Biochemist: The target is a NikR family transcription regulator from Halobacteria.

Its sequence: MPVVSVSMPASLLDRLDEFIDEHDYSGRSEAVREGTRKVLTEFDDQSVPTSPAVCIVAVMFDHDTDAESSLSTLRHEHDELVTSNVHSHAGEACLELFVAEGEVDAIGTFVSRVRTVDGVGSVEYTFVDDNDEIIPR

The starting minibinder: SLERMLRFLLLFGGDFSEEAREFMEILLAGFSNEDDDDGDDYWDVPVPDPDGNEIILRIIRNN

Where is the site?

Structural biologist: The binder's second strand pairs with the target's N-terminal strand, while its helices and first strand cover a largely hydrophobic surface including target Phe19, Val32, Leu40, Phe43 and Val104. All structures and binding outcomes here are computed, not measured.

Biochemist: What happens to affinity when L57F enters the binder?

Structural biologist: Predicted affinity falls. On the second strand, leucine touches target Val4; phenylalanine also reaches Val32 and Thr36. Binder contacts with target Leu40 are lost, suggesting the ring disturbs the fit.

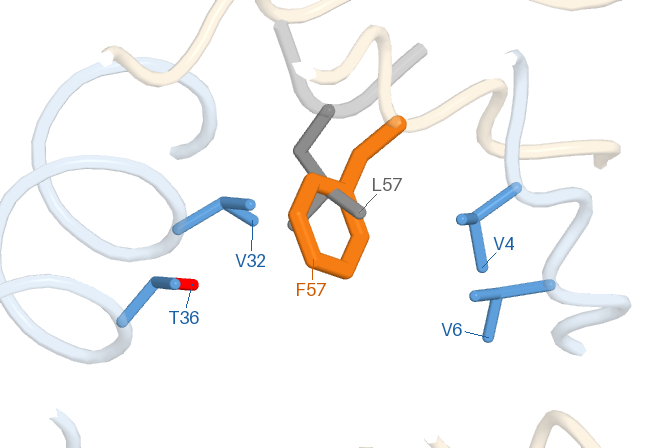
L57F near target Val4, Val32 and Thr36, with the old side chain gray, the new orange and the target blue. Only one of the repeated predictions is pictured each time, with dashes for its possible hydrogen bonds; the text goes by what most predictions agree on, which may be fewer bonds.

Biochemist: Would F8L with L9A be worth keeping?

Structural biologist: Yes, predicted binding improves, making this variant the incumbent. In the first helix, binder Phe8 lies against target Pro49, Val104 and Phe127, whereas leucine only grazes that region. Binder Ala9 retains contact with target Phe43. Less bulk may seat the helix better, though neither mutation is isolated here.

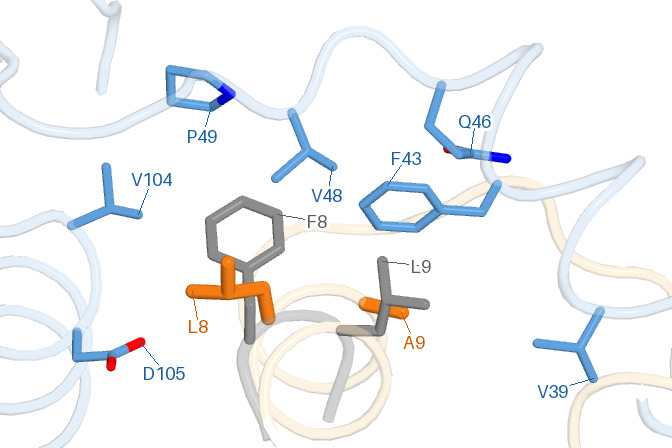
F8L and L9A near target Phe43, Pro49 and Val104.

Biochemist: Would M5A with P48R help or hurt?

Structural biologist: Hurt, the prediction says. The binder's first-helix Met5 and first-strand Pro48 both cover target Leu40. Alanine keeps only target Phe43 and arginine brushes Arg37, so uncovering Leu40 is a plausible cost.

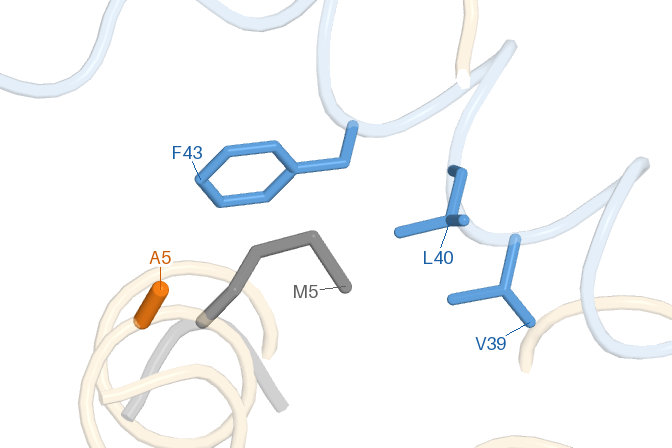
M5A near target Val39, Leu40 and Phe43.

Biochemist: How does affinity respond to V47F with E54Q?

Structural biologist: Predicted affinity falls sharply. Binder position 54 touches target Met1 either way. On the first strand, phenylalanine keeps target Thr36 and adds Leu40, which binder Pro48 loses, perhaps through crowding.

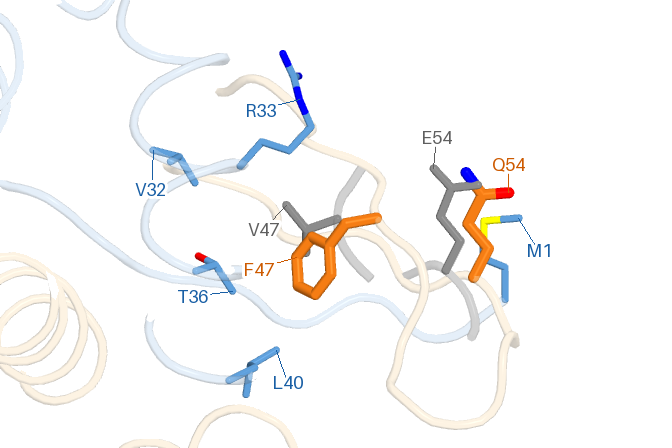
V47F and E54Q near target Met1, Thr36 and Leu40.

Biochemist: Is R61H worth adopting?

Structural biologist: Not especially; predicted binding barely changes, so the incumbent stays. This second-strand position keeps target Leu13 and sheds a like-charge encounter with Arg28. Binder Asn62 loses hydrogen bonds to target Ser7 and Met8, possibly cancelling that relief.

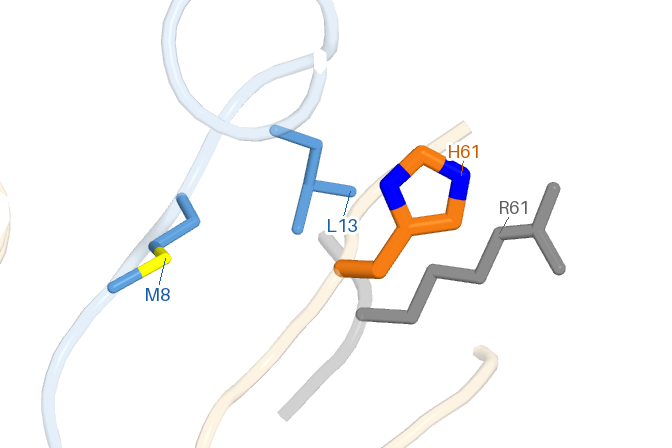
R61H near target Met8 and Leu13.

Biochemist: Does F16L help or hurt?

Structural biologist: It helps predicted binding and joins the incumbent. In the loop between the helices, phenylalanine touches target Glu42, Phe43 and Gln46; leucine keeps only Glu42. Binder Arg4 switches its salt bridge from target Asp105 to Asp45, and binder Met5 gains target Val39 and Asp45. The smaller residue may let the first helix settle.

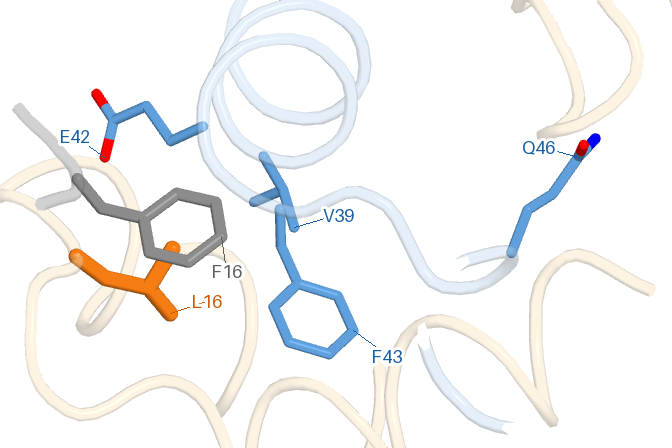
F16L near target Glu42, Phe43 and Gln46.

Biochemist: What do F12A and F23V together do to affinity?

Structural biologist: Computed affinity drops steeply. The binder's first-helix Phe12 nestles among target Val104, Ile107, Val111, Tyr125 and Phe127, a pocket alanine abandons. In the second helix, valine loses phenylalanine's contacts with target Val32 and Thr36. Both losses of hydrophobic burial probably contribute.

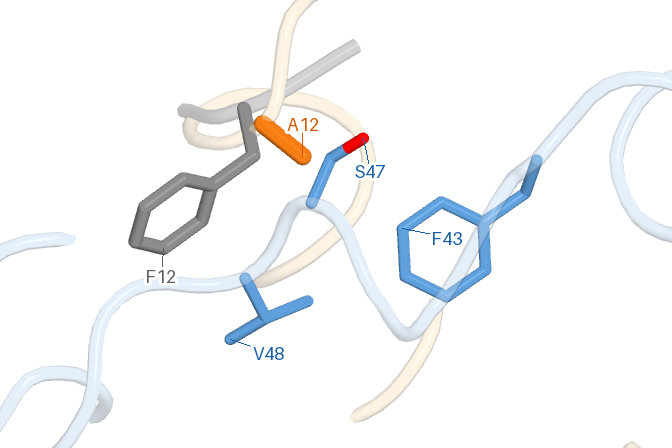
F12A near target Phe43, Ser47 and Val48, with the old binder laid onto the new pose.

Biochemist: Would V45D be worth keeping?

Structural biologist: No, predicted binding declines greatly. The first-strand valine rests on target Ser29, Val32 and Arg33. Burying a charge there is probably costly, but the variant cannot be placed reliably, so its contacts are uncertain.

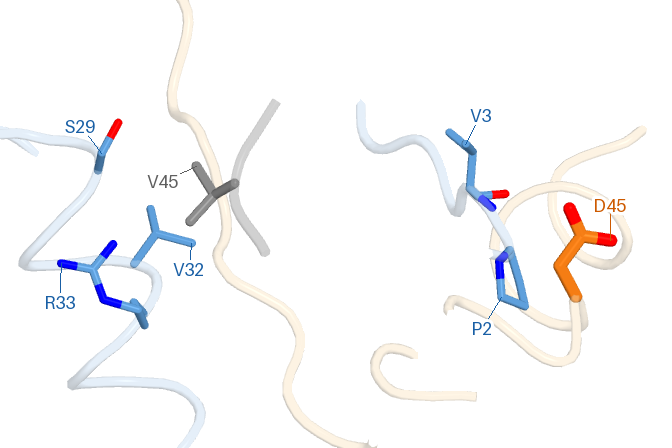
V45D laid onto the earlier design's pose, near target Ser29, Val32 and Arg33.

Biochemist: Would L57M help the interaction?

Structural biologist: It is predicted to hurt. Methionine touches target Val4 and Val6 as leucine does, but its strand neighbours lose packing against target Ser5 and Val6. Given L57F too, leucine's compact branched shape seems preferred.

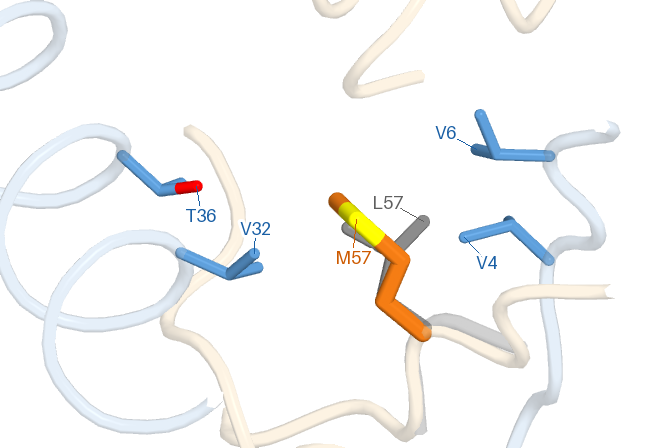
L57M near target Val4 and Val6.

Biochemist: Where does affinity go with L27M plus R61E?

Structural biologist: Down, in the prediction. Second-helix position 27 still touches target Val6, and glutamate turns repulsion from target Arg28 into a salt bridge. However, binder Arg4 loses its bridge to target Asp45. An attractive new pair need not improve the whole interface.

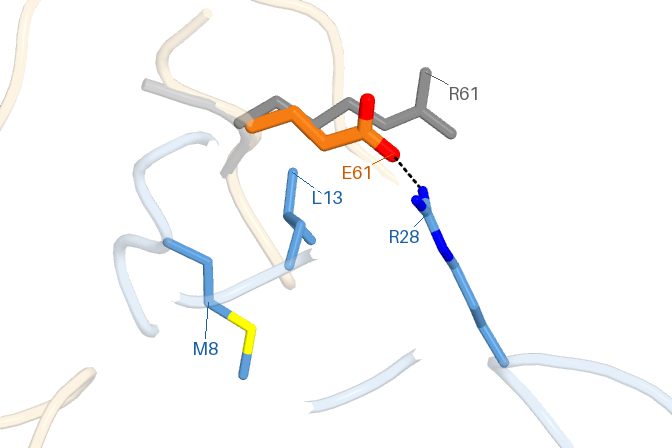
R61E near target Leu13 and Arg28, with the old binder laid onto the new pose.

Biochemist: Is A9Y with L27M worth adopting?

Structural biologist: No, modelled binding is far weaker. Tyrosine keeps alanine's contact with target Phe43 and adds Val39, while methionine stays on target Val6. Bulk at binder position 9 may wedge the helix outward, though the contacts don't establish that.

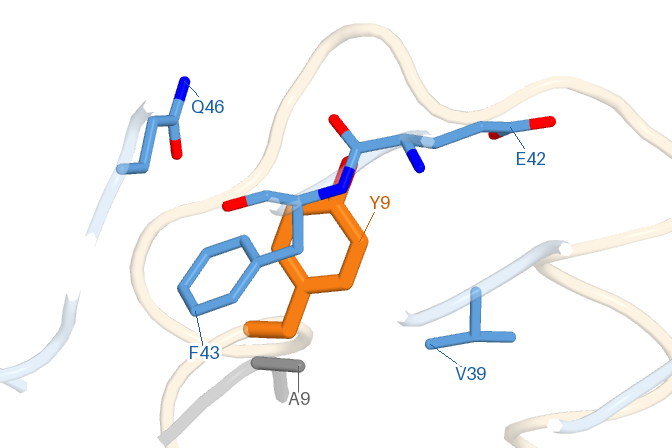
A9Y near target Val39 and Phe43.

Biochemist: Does the reversion L8F help or hurt?

Structural biologist: It hurts predicted binding. Leucine now touches target Phe43 and Val48; phenylalanine adds Pro49, Val104, Tyr125 and Phe127. Yet binder Met5 loses target Val39 and Leu40, and binder Arg4 its salt bridge. The ring seems to gain at its neighbours' expense.

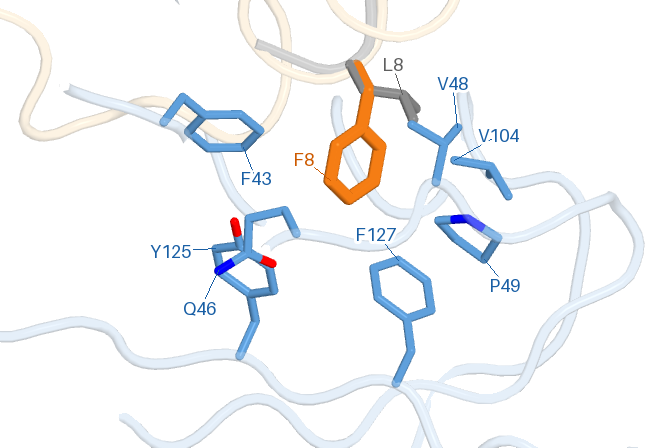
L8F near target Phe43, Val48, Tyr125 and Phe127.

Biochemist: What happens to affinity with L11V?

Structural biologist: It is expected to fall. The first-helix leucine lies against target Asp105 and Gly108, its backbone hydrogen-bonding to Arg115. Valine touches only target Val111, perhaps being too short to span that surface.

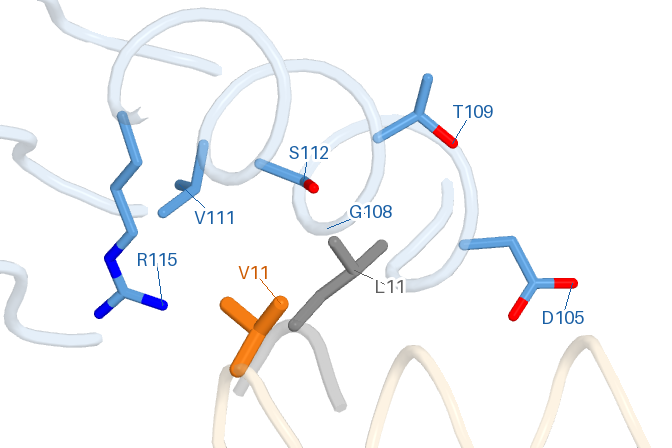
L11V near target Asp105, Gly108, Val111 and Arg115.

Biochemist: Would M24F earn a place?

Structural biologist: No, predicted binding declines sharply. Either side chain at this second-helix position merely skims target Val39. Binder Asp15 ends up near the like-charged target Glu124, but the contacts don't readily explain so large a loss.

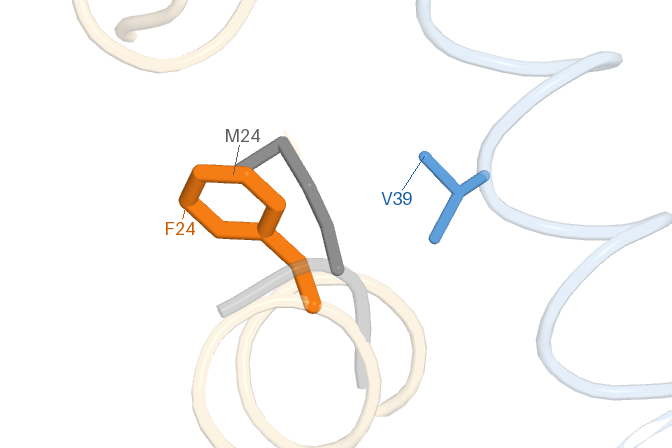
M24F near target Val39.

Biochemist: Would P46I with N62Q help or hurt?

Structural biologist: Help, by prediction, and both enter the incumbent. The first-strand proline hardly meets target Arg33, whereas isoleucine, generally better suited to strands, engages Met1. Near the binder's end, glutamine loses a hydrogen bond to target Ser7 but retains Met8 and Pro9. Binder Arg7 gains a salt bridge to target Asp105. Either mutation could be responsible.

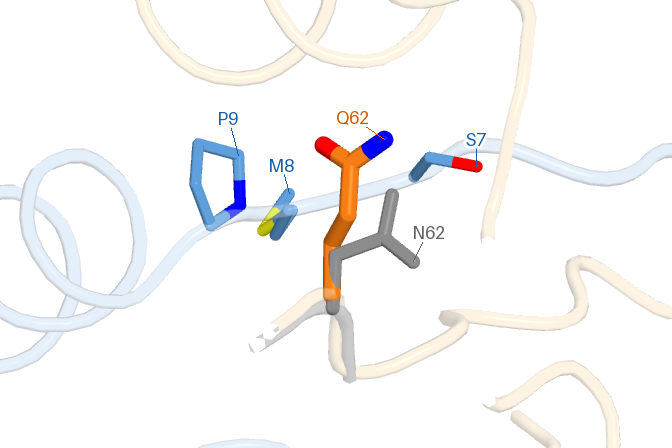
N62Q near target Ser7, Met8 and Pro9.

Biochemist: How does affinity change under L8F with Q62T?

Structural biologist: Predicted affinity falls a long way. Phenylalanine again reaches target Tyr125 and Phe127, while binder Phe12 loses target Phe43. Threonine keeps the backbone bond to target Met8 but loses Pro9. Crowding and lost packing may both matter.

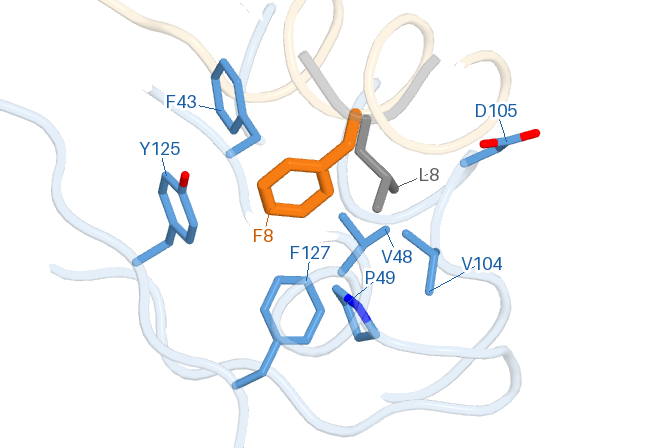
L8F near target Phe43, Pro49, Tyr125 and Phe127.

Biochemist: Are M5W and L11N worth keeping together?

Structural biologist: No, computed binding is much weaker. Tryptophan retains methionine's partners and hydrogen-bonds to target Asp45. Asparagine trades target Asp105 and Arg115 for Ser112. Binder Arg4 and Arg7 lose their salt bridges, suggesting that bulk, polarity or both unsettle the first helix.

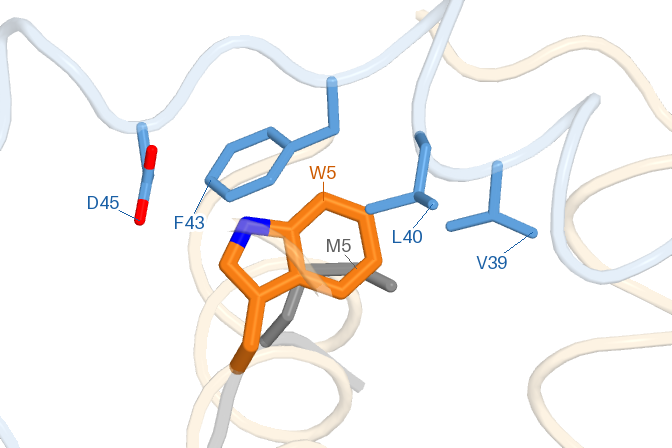
M5W near target Val39, Leu40, Phe43 and Asp45.

Biochemist: Does M5W with W43I help or hurt?

Structural biologist: It hurts badly in the prediction. Binder position 5 exchanges target Val39 for Asp44, and binder Arg4 again loses its bridge. On the binder's first strand, Trp43 spans target Leu13 and Arg28, but isoleucine reaches only Arg28. The effects cannot be separated.

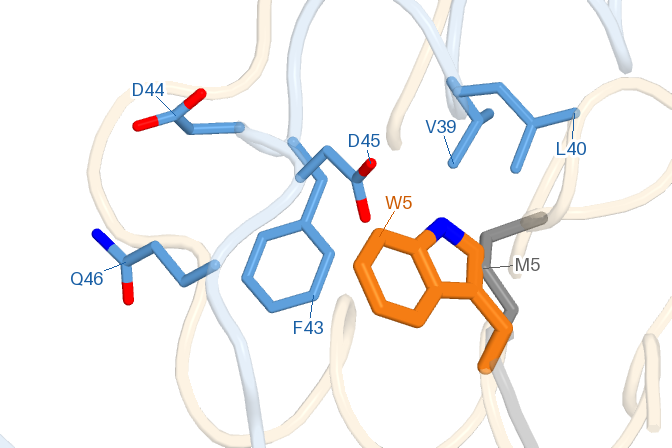
M5W near target Leu40, Phe43, Asp44 and Asp45.

Biochemist: What does L8M with D49E do to affinity?

Structural biologist: Modelled affinity falls. Either acid at binder position 49 scarcely reaches target Leu40. Methionine adds target Val104, but binder Met5 loses target Val39 and Phe43, again hinting at competition for space.

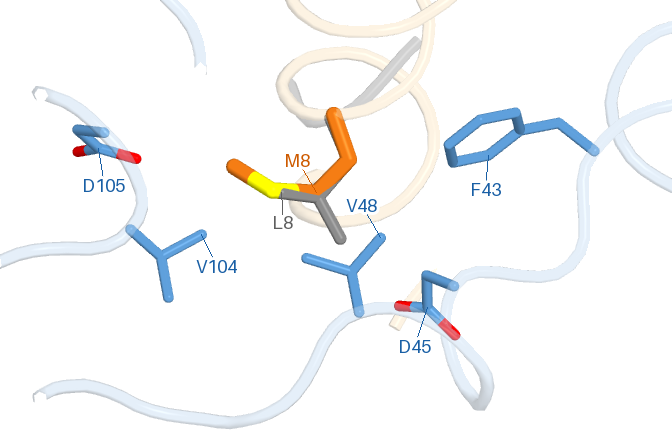
L8M near target Phe43, Val48 and Val104.

Biochemist: Which design comes out best?

Structural biologist: The one carrying F8L, L9A, F16L, P46I and N62Q. It is predicted to bind far better than the start, with a confidently modelled interface.

Its sequence: SLERMLRLALLFGGDLSEEAREFMEILLAGFSNEDDDDGDDYWDVIVPDPDGNEIILRIIRQN

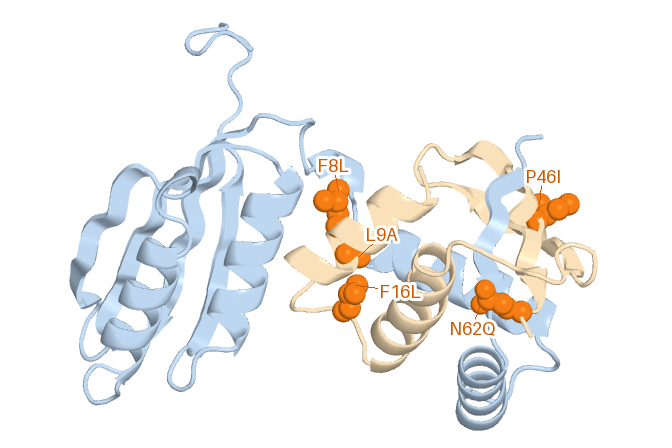
The final complex, target pale blue and binder pale orange, with side chains that differ from the start as orange spheres.

Biochemist: What does this target want from a binder?

Structural biologist: The predictions favor backbone pairing through binder Ile56, Arg58 and Ile60, with leucine at 57. They favor binder aromatics Phe12, Phe23 and Trp43 on hydrophobic patches, though none is changed alone, and nonpolar Val45 against target Val32. The binder's first helix does best with Met5, Leu8, small Ala9 and Leu11, its arginines meeting target Asp45 and Asp105, followed by leucine at 16. They disfavor aspartate at binder position 45, valine at 11, and phenylalanine at 8, 16, 24 or 57, even where the ring touches more of the target.